# Mutational analysis of a minibinder against a bacterial solute-binding protein

An arginine projecting from a β-strand, with lysines and acidic residues nearby, marked the site on the target, a solute-binding protein family 3/N-terminal domain-containing protein from Alphaproteobacteria. The binder was an 81-residue miniprotein. All structures and outcomes described here were predicted by computation, and none was measured experimentally.

Target sequence: MTCFVGFSSIAQAAEIKVGQGILPPYGIKESNSGIEVDIVRAALAKKGHTITVRFVPFGRVGKDFTDGKIDAANTLTSSSGVKAEYSDSHIAYQNVATTLKDGGPKIATIADLSAYKVVAFAKASIFLGSDFAKMAAGNKKYREVADQATQNKLLMAGRTQAVVGDIRIFQYYNKQIKDQIELKEVIFNKIFEPTNYSVAFKDAKIRDDFNAGLKELRDSGEYDKIIAKYISN

Starting binder: MKIKSSDVEKVKERAEERLKPKELSYKDGILEIVLKETEDSVSGINLYFDEEGNIDEVLPYGEDMTPEVIKKILKKLLEEE

Backbone model:
């Protein structure tokens, strides 16, 4: 049986609906951009695909993917329980305890935070494991903030001694506030394990195209340039 | 835990009026209520709203945030009175 030749090239190029949690600098709803958005857009473009982005509250992308609202979901792992064609890791998050270089506390462990004023991101005491939860419960000076830009300002003003959160989120907000306040040098105390995330895809061929494009981004240095755009001064 | 709330703006208004917090802020579905802040301690409560405006998590912090106190705070925020 002879297969007809003449398939449209459109059948190989797709517009992919990508779900992204709102979490600057990784996902920035207001500018339809961010580190993860730009990486995914650029990687898929290497193979002729385009994307549209559905921004949702952080942590919602898995449900939207399962419900069929999106074709790909950012910031997931294969251990999430979401059935998908998972990519190679496109991003790693690194939570740290950020302290002032001059006059700041020495932080080598999570337990060391118990003695100090600590500000963390929303739900950090739930997400960062049992040692952190124990520290937070026993620390009378522990607070979580709704607006992560507030955490940077509190640190620079000396109103907190440690900020717990992602390095890139901290660097992003420093860049946002550099013209408003005097920035002080900090130490990023790496007392947490990094988390490698992937993109969940419905279609394995699109996942494979993404992996190939991601490798090209990394090999060319474009990957690092995308990240630097959001966090370099 | 999901708590029915008819309106995020009403909860914010009640928080300001009835709790008289040291600090109140709202961003991205999170209402932060700082009730006390001293050099040695801080206490308060964070409310996490879903996209329908219901509270899907409550996170108190600070030594004086006992179950009884939390229950009283939630009543003040959720009851029209």

The binder initially presented four strands to the target, mainly along the target segment from Lys140 to Asp147, which included that arginine, Arg143. Each design was made by mutating the running best and was then compared with it.

(1) In silico, E32R sharply lowered affinity for the target. On the binder's second strand, Glu32 had formed a salt bridge with target Arg143, rested against Val145 and hydrogen-bonded to the backbone of Ala146. The variant could not be placed reliably, plausibly because the charge reversal set two arginines against each other. The starting binder remained the running best.

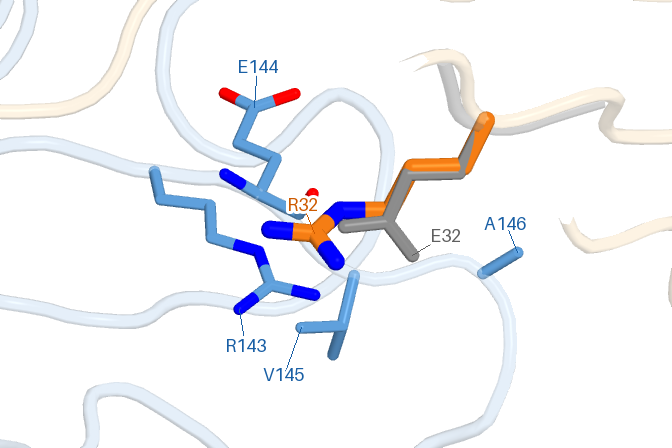
E32R overlaid on the earlier pose, with the old side chain gray, the new one orange and target Arg143 to Ala146 blue. These views use one predicted model apiece and draw its polar contacts as dashes; a bond that most other predictions lack is treated as absent in the text.

(2) Predicted binding after S25G/E37R was greatly reduced. Binder Ser25, on the first strand, had only grazed target Ala146, whereas Glu37, on the second, had paired with target Arg159. No dependable complex emerged. Charge repulsion was a likely cause, although glycine could also have loosened the first strand.

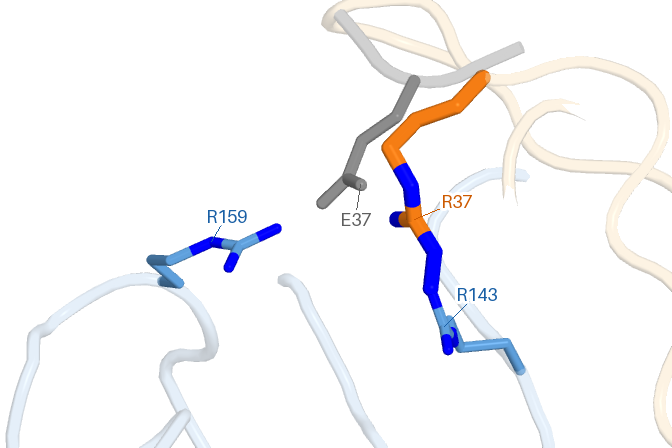
E37R with target Arg143 and Arg159.

(3) The Y48R/E57P variant was predicted to be a severely impaired binder. Tyr48, on the binder's third strand, had lain against target Ala122 and Lys123 and hydrogen-bonded to Glu144 and the Lys123 backbone. Glu57, on the fourth, had contacted target Lys123 and Ile126. The variant's position was uncertain, and either an arginine beside a lysine or a proline within a strand could have been responsible.

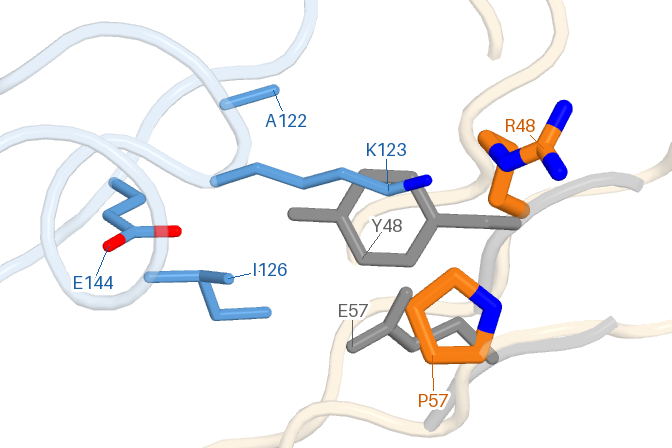
Y48R/E57P overlaid on the earlier pose, with target Ala122, Lys123, Ile126 and Glu144.

(4) E81A improved modelled binding. The binder's last residue made no lasting target contact as either glutamate or alanine, and elsewhere binder Glu57 lost its packing against target Lys123. The contacts did not explain the gain. This design became the running best.

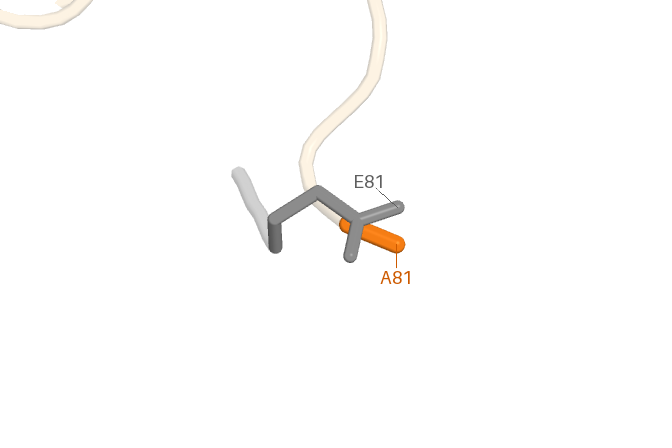
E81A, with no target residue close enough to draw.

(5) In silico, I30L/V42I raised affinity. On the binder's second strand, Leu30 met target Ala146 as isoleucine had. On the third, Val42 had packed against target Lys141 and Tyr142 and shared a backbone hydrogen bond with Lys140; Ile42 lacked that bond and lay against target Lys141 and Arg143. Its extra carbon may have suited the aliphatic stems of these residues, but neither mutation was tested alone. Binder Lys27 gained contact with target Ala146, and the backbones of binder Thr38 and Glu39 bonded to target Lys117. Both salt bridges to target Arg143 were lost, as was binder Tyr48's bond to the target Lys123 backbone. Both mutations were carried forward.

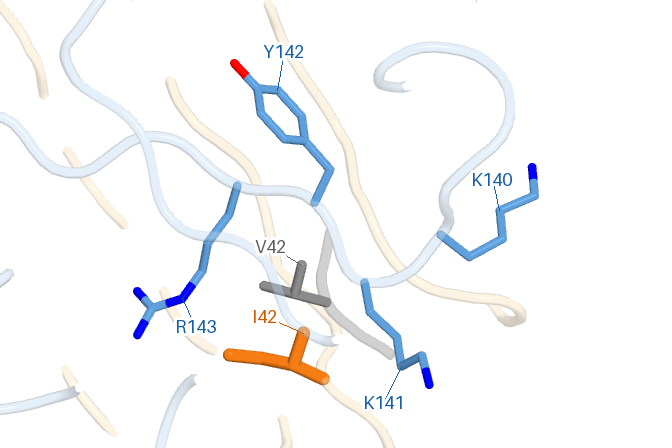
V42I with target Lys140, Lys141, Tyr142 and Arg143.

(6) Computed binding after S41N/N46S was much reduced, and no reliable arrangement was found. Both positions lay on the binder's third strand, where Ser41 had only skimmed target Lys117 and Lys141, while Asn46 had hydrogen-bonded to the backbone of target Glu144. Serine may have been too short to keep that bond, though S41N could also have contributed.

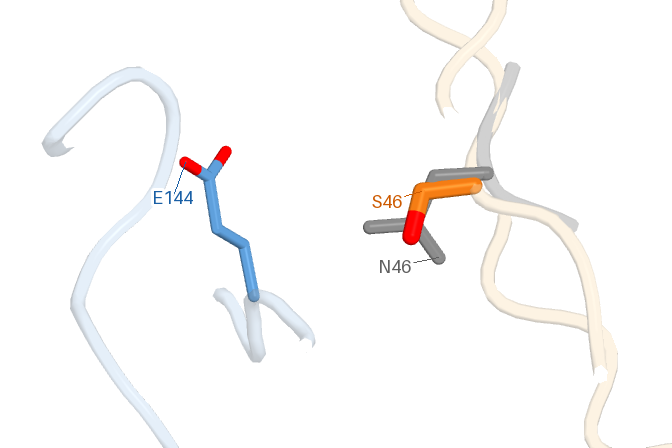
N46S overlaid on the earlier pose, with target Glu144.

(7) For D40T/Y61F, the predicted verdict was a greatly impaired binder. The binder's loop residue Asp40 had been in marginal contact with target Lys117 and Lys141, and its fourth-strand Tyr61 had leaned on target Arg143. The variant docked differently, with Thr40 against target Ile22 and Pro57, and Phe61 against target Asp147. Losing an acid near the lysines, or the tyrosine hydroxyl, may have disfavored the earlier orientation.

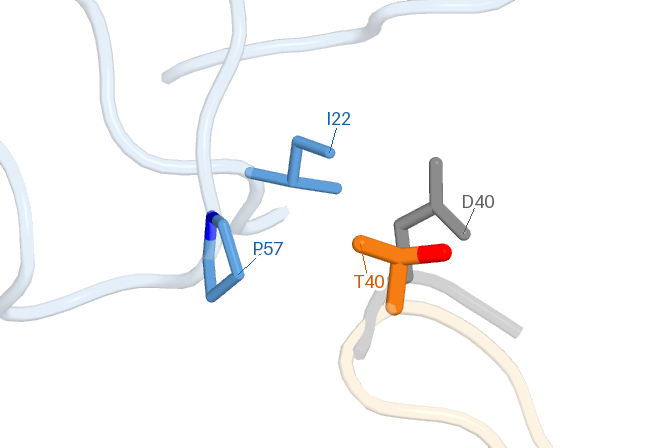
D40T with target Ile22 and Pro57, the earlier binder overlaid on the new pose.

(8) N46H/E51D strongly weakened predicted binding. Binder Asn46 had bonded to the target Glu144 backbone, and Glu51, in a binder loop, had formed a salt bridge with target Arg60. The variant had no well-defined placement. A bulkier ring might have fitted poorly against the backbone, or the shorter acid might have fallen short of its partner.

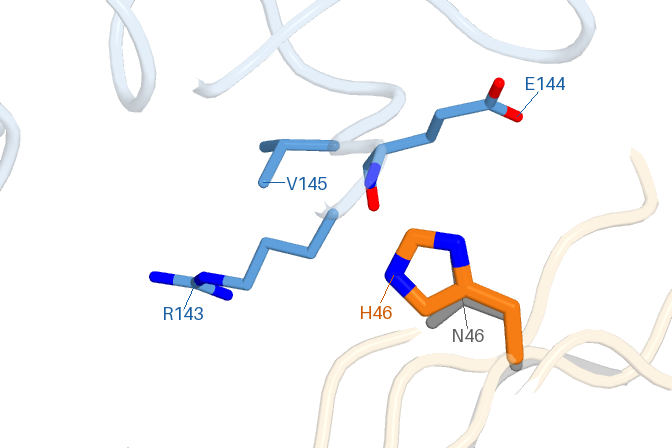
N46H overlaid on the earlier pose, with target Arg143, Glu144 and Val145.

(9) In silico, K27R/E37Q lowered affinity by a wide margin and left the docking uncertain. Lys27, on the binder's first strand, had contacted target Ala146 and paired with Asp147, while binder Glu37 had bridged target Lys117 and Arg159. Because K27R preserved charge, neutralizing Glu37 seemed the likelier cause, consistent with design 2, although neither design isolated that position.

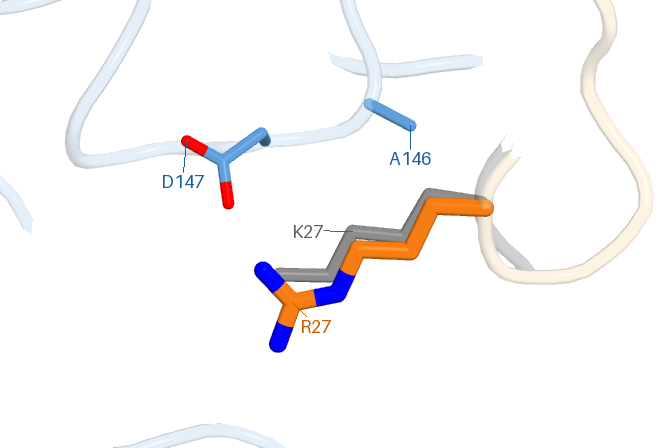
K27R overlaid on the earlier pose, with target Ala146 and Asp147.

(10) Modelled binding after L30V/E57F was far weaker, with no trustworthy complex. Binder Leu30 had covered target Ala146, and binder Glu57 had only brushed target Lys123 and Ile126. Valine may have lacked the necessary reach, or phenylalanine may have been a poor substitute for an acid near lysine.

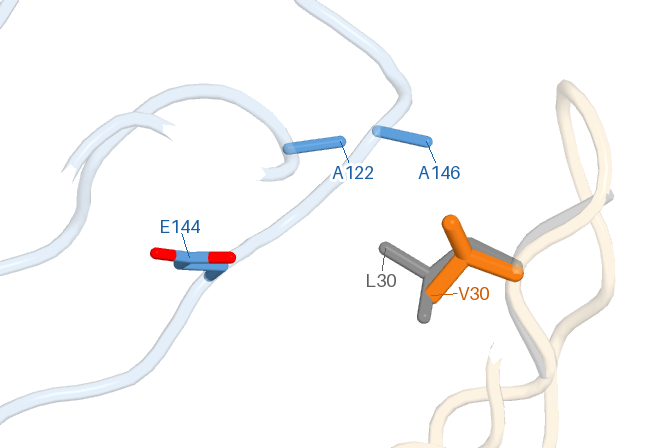
L30V overlaid on the earlier pose, with target Ala122, Glu144 and Ala146.

(11) The Y48A/L59M variant was computed to be a much poorer binder. Binder Tyr48 had touched target Lys123 and hydrogen-bonded to Glu144, while Leu59, on the binder's fourth strand, had packed against target Tyr142 and Glu144. No convincing placement remained. Truncating the ring could have left a gap, but that effect was inseparable from the methionine's.

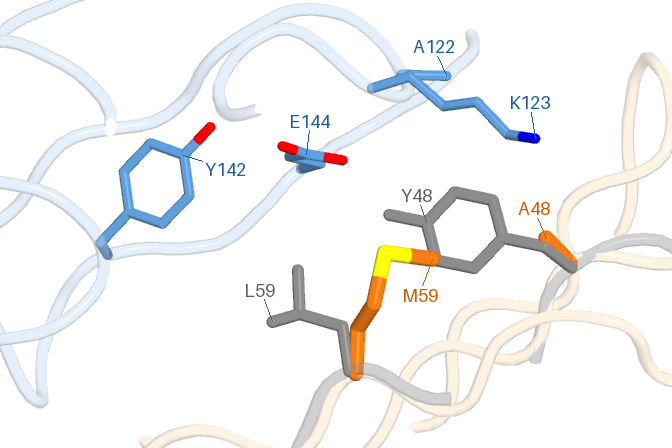
Y48A/L59M overlaid on the earlier pose, with target Ala122, Lys123, Tyr142 and Glu144.

(12) R14I/L59T improved predicted binding. Position 14, in the binder's first helix, had no persistent target contact before or after. Binder Thr59 gave up leucine's packing against target Tyr142 and Glu144 and only grazed Lys123, Ile126 and Glu144. The binder shifted: its Glu23 and Glu32 regained salt bridges with target Arg143, and its Asp28 reached target Ile22. In exchange, Glu23 lost a salt bridge with target Arg159, and binder Lys27 lost its packing against target Ala146 and its pairing with Asp147. The smaller threonine, well suited to strands, may have allowed this resettling, though R14I could have contributed. Both mutations joined the running best.

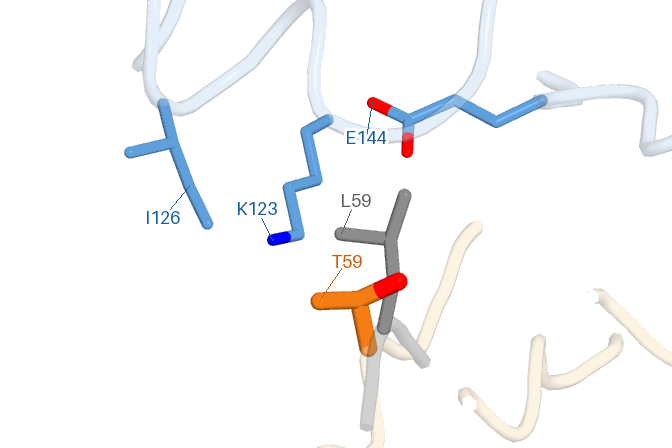
L59T with target Lys123, Ile126 and Glu144, the earlier binder overlaid on the new pose.

(13) In silico, E32I/D40M greatly lowered affinity, and the binder could not be positioned with confidence. Binder Glu32 had engaged target Arg143, Val145 and the Ala146 backbone, whereas binder Asp40 had scarcely reached target Lys140 and Lys141. Isoleucine could supply neither a salt bridge nor a side-chain hydrogen bond, which suggested that packing alone was insufficient at position 32, although D40M also removed an acid.

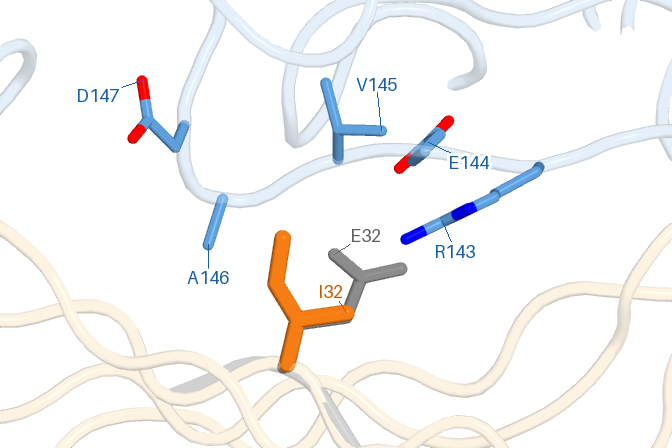
E32I overlaid on the earlier pose, with target Arg143 to Asp147.

(14) Expected binding after E32K/F49H was severely reduced. Binder Glu32 had held the same three contacts, and the backbone of binder Phe49 had hydrogen-bonded to target Arg60. No credible docking resulted. Histidine could in principle have kept a backbone bond, so a positive charge facing target Arg143 was the simpler explanation, as in design 1.

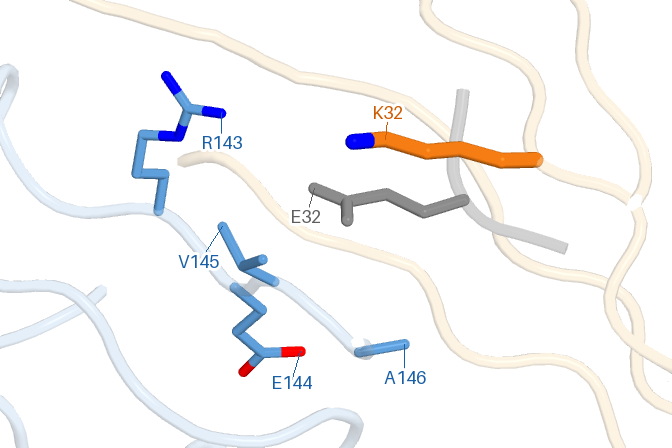
E32K with target Arg143, Glu144, Val145 and Ala146.

(15) The E23Q/Y48Q variant was predicted to be a roughly equivalent binder. On the binder's first strand, Gln23 retained only a faint contact with target Arg143 in place of a salt bridge. Binder Gln48 brushed target Pro57 and Lys123, where tyrosine had packed against Ala122 and Lys123. Binder Leu30 gained contact with target Ala122, perhaps compensating, and binder Phe49 lost its bond to target Arg60. Neither the charge at 23 nor the ring at 48 appeared essential in this background. The mutations were not kept.

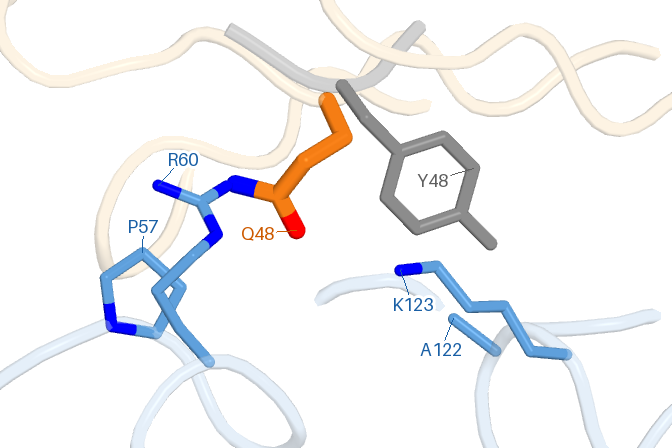
Y48Q with target Pro57, Arg60, Ala122 and Lys123.

(16) S5V/L30I improved computed binding. Binder position 5, in a loop, made no stable target contact in either form. Position 30 returned to its original isoleucine and still rested on target Ala146. The contacts offered no explanation, although a β-branched residue might have steadied the strand. This design became the running best.

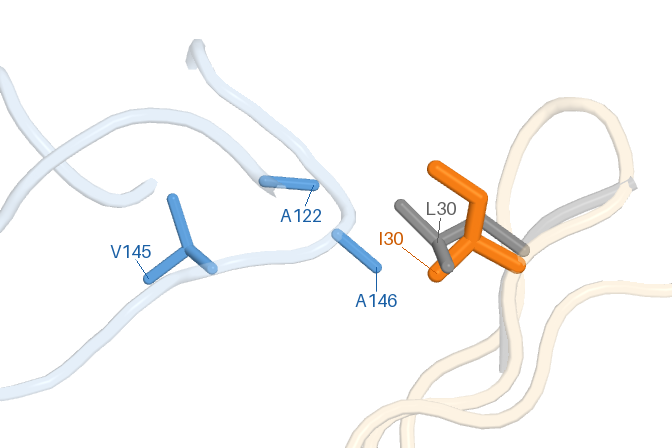
L30I with target Ala122, Val145 and Ala146.

(17) In silico, E16K left affinity about the same. Neither residue at this position in the binder's first helix made sustained contact with the target, which probably explained why the charge reversal was tolerated. It was not carried forward.

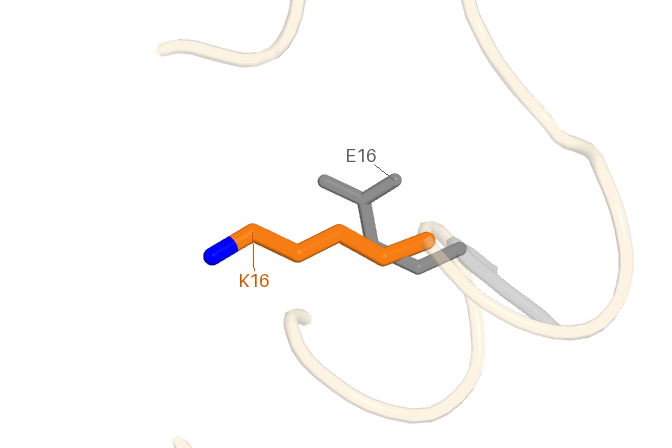
E16K, with no target residue close enough to draw.

(18) Predicted binding after Y48F was essentially unchanged. Binder Phe48 lay against target Ala122 and Lys123 as tyrosine had, and binder Glu57 gained packing against that lysine. The hydroxyl, which no longer bonded to the target in the running best, appeared dispensable. Tyrosine was retained.

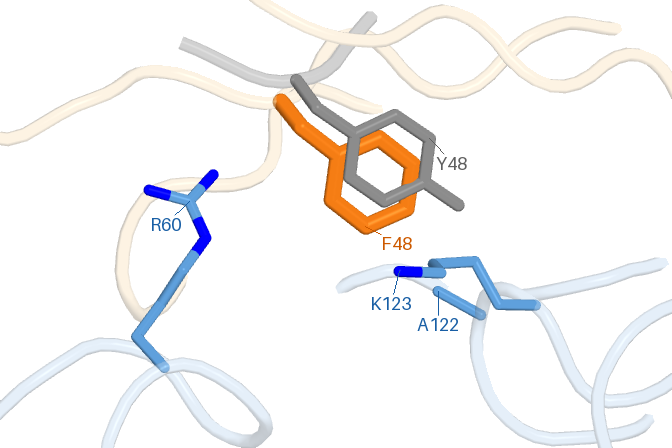
Y48F with target Arg60, Ala122 and Lys123.

Design 16 was the best overall and differed from the start by S5V/R14I/V42I/L59T/E81A. It was predicted to bind far better than the starting binder, and its interface was modelled with confidence.

Final binder: MKIKVSDVEKVKEIAEERLKPKELSYKDGILEIVLKETEDSISGINLYFDEEGNIDEVTPYGEDMTPEVIKKILKKLLEEA

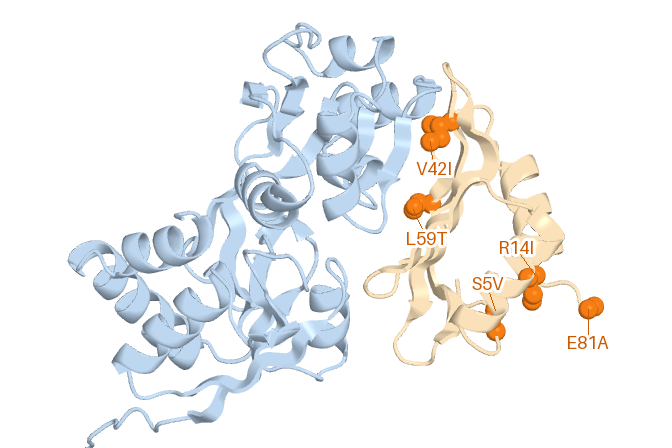
The final complex, with the target pale blue, the binder pale orange and side chains that differ from the start as orange spheres.

The predictions favored a sheet that offered acids to this largely basic site. The best-supported requirement was glutamate at binder position 32, engaging target Arg143, Val145 and the Ala146 backbone. Paired mutations pointed less firmly to binder Glu37 facing target Arg159, and binder Asn46 bonding to the target Glu144 backbone. In the final model, binder Glu51 also paired with target Arg54 and Lys69, binder Asp56 with target Arg60, and binder Glu57 with target Lys123.

For packing, the favored binder placed Ile30 on target Ala146, Lys27 beside target Asp147, Ile42 against target Lys141 and Arg143, and Tyr61 along target Tyr142 to Glu144, with a small threonine at 59. Backbone hydrogen bonds joined binder Ile42 and Gly62 to target Lys140 and Tyr142, respectively. Binder position 48 accepted tyrosine, phenylalanine or, alongside E23Q, glutamine. The predictions argued most clearly against a positive charge at binder position 32. With the caveat that these mutations came in pairs, they also disfavored removing the acid at 32 or 37, replacing Asn46 or Tyr61, shortening residue 30, placing alanine or arginine at 48, and putting proline or phenylalanine at 57.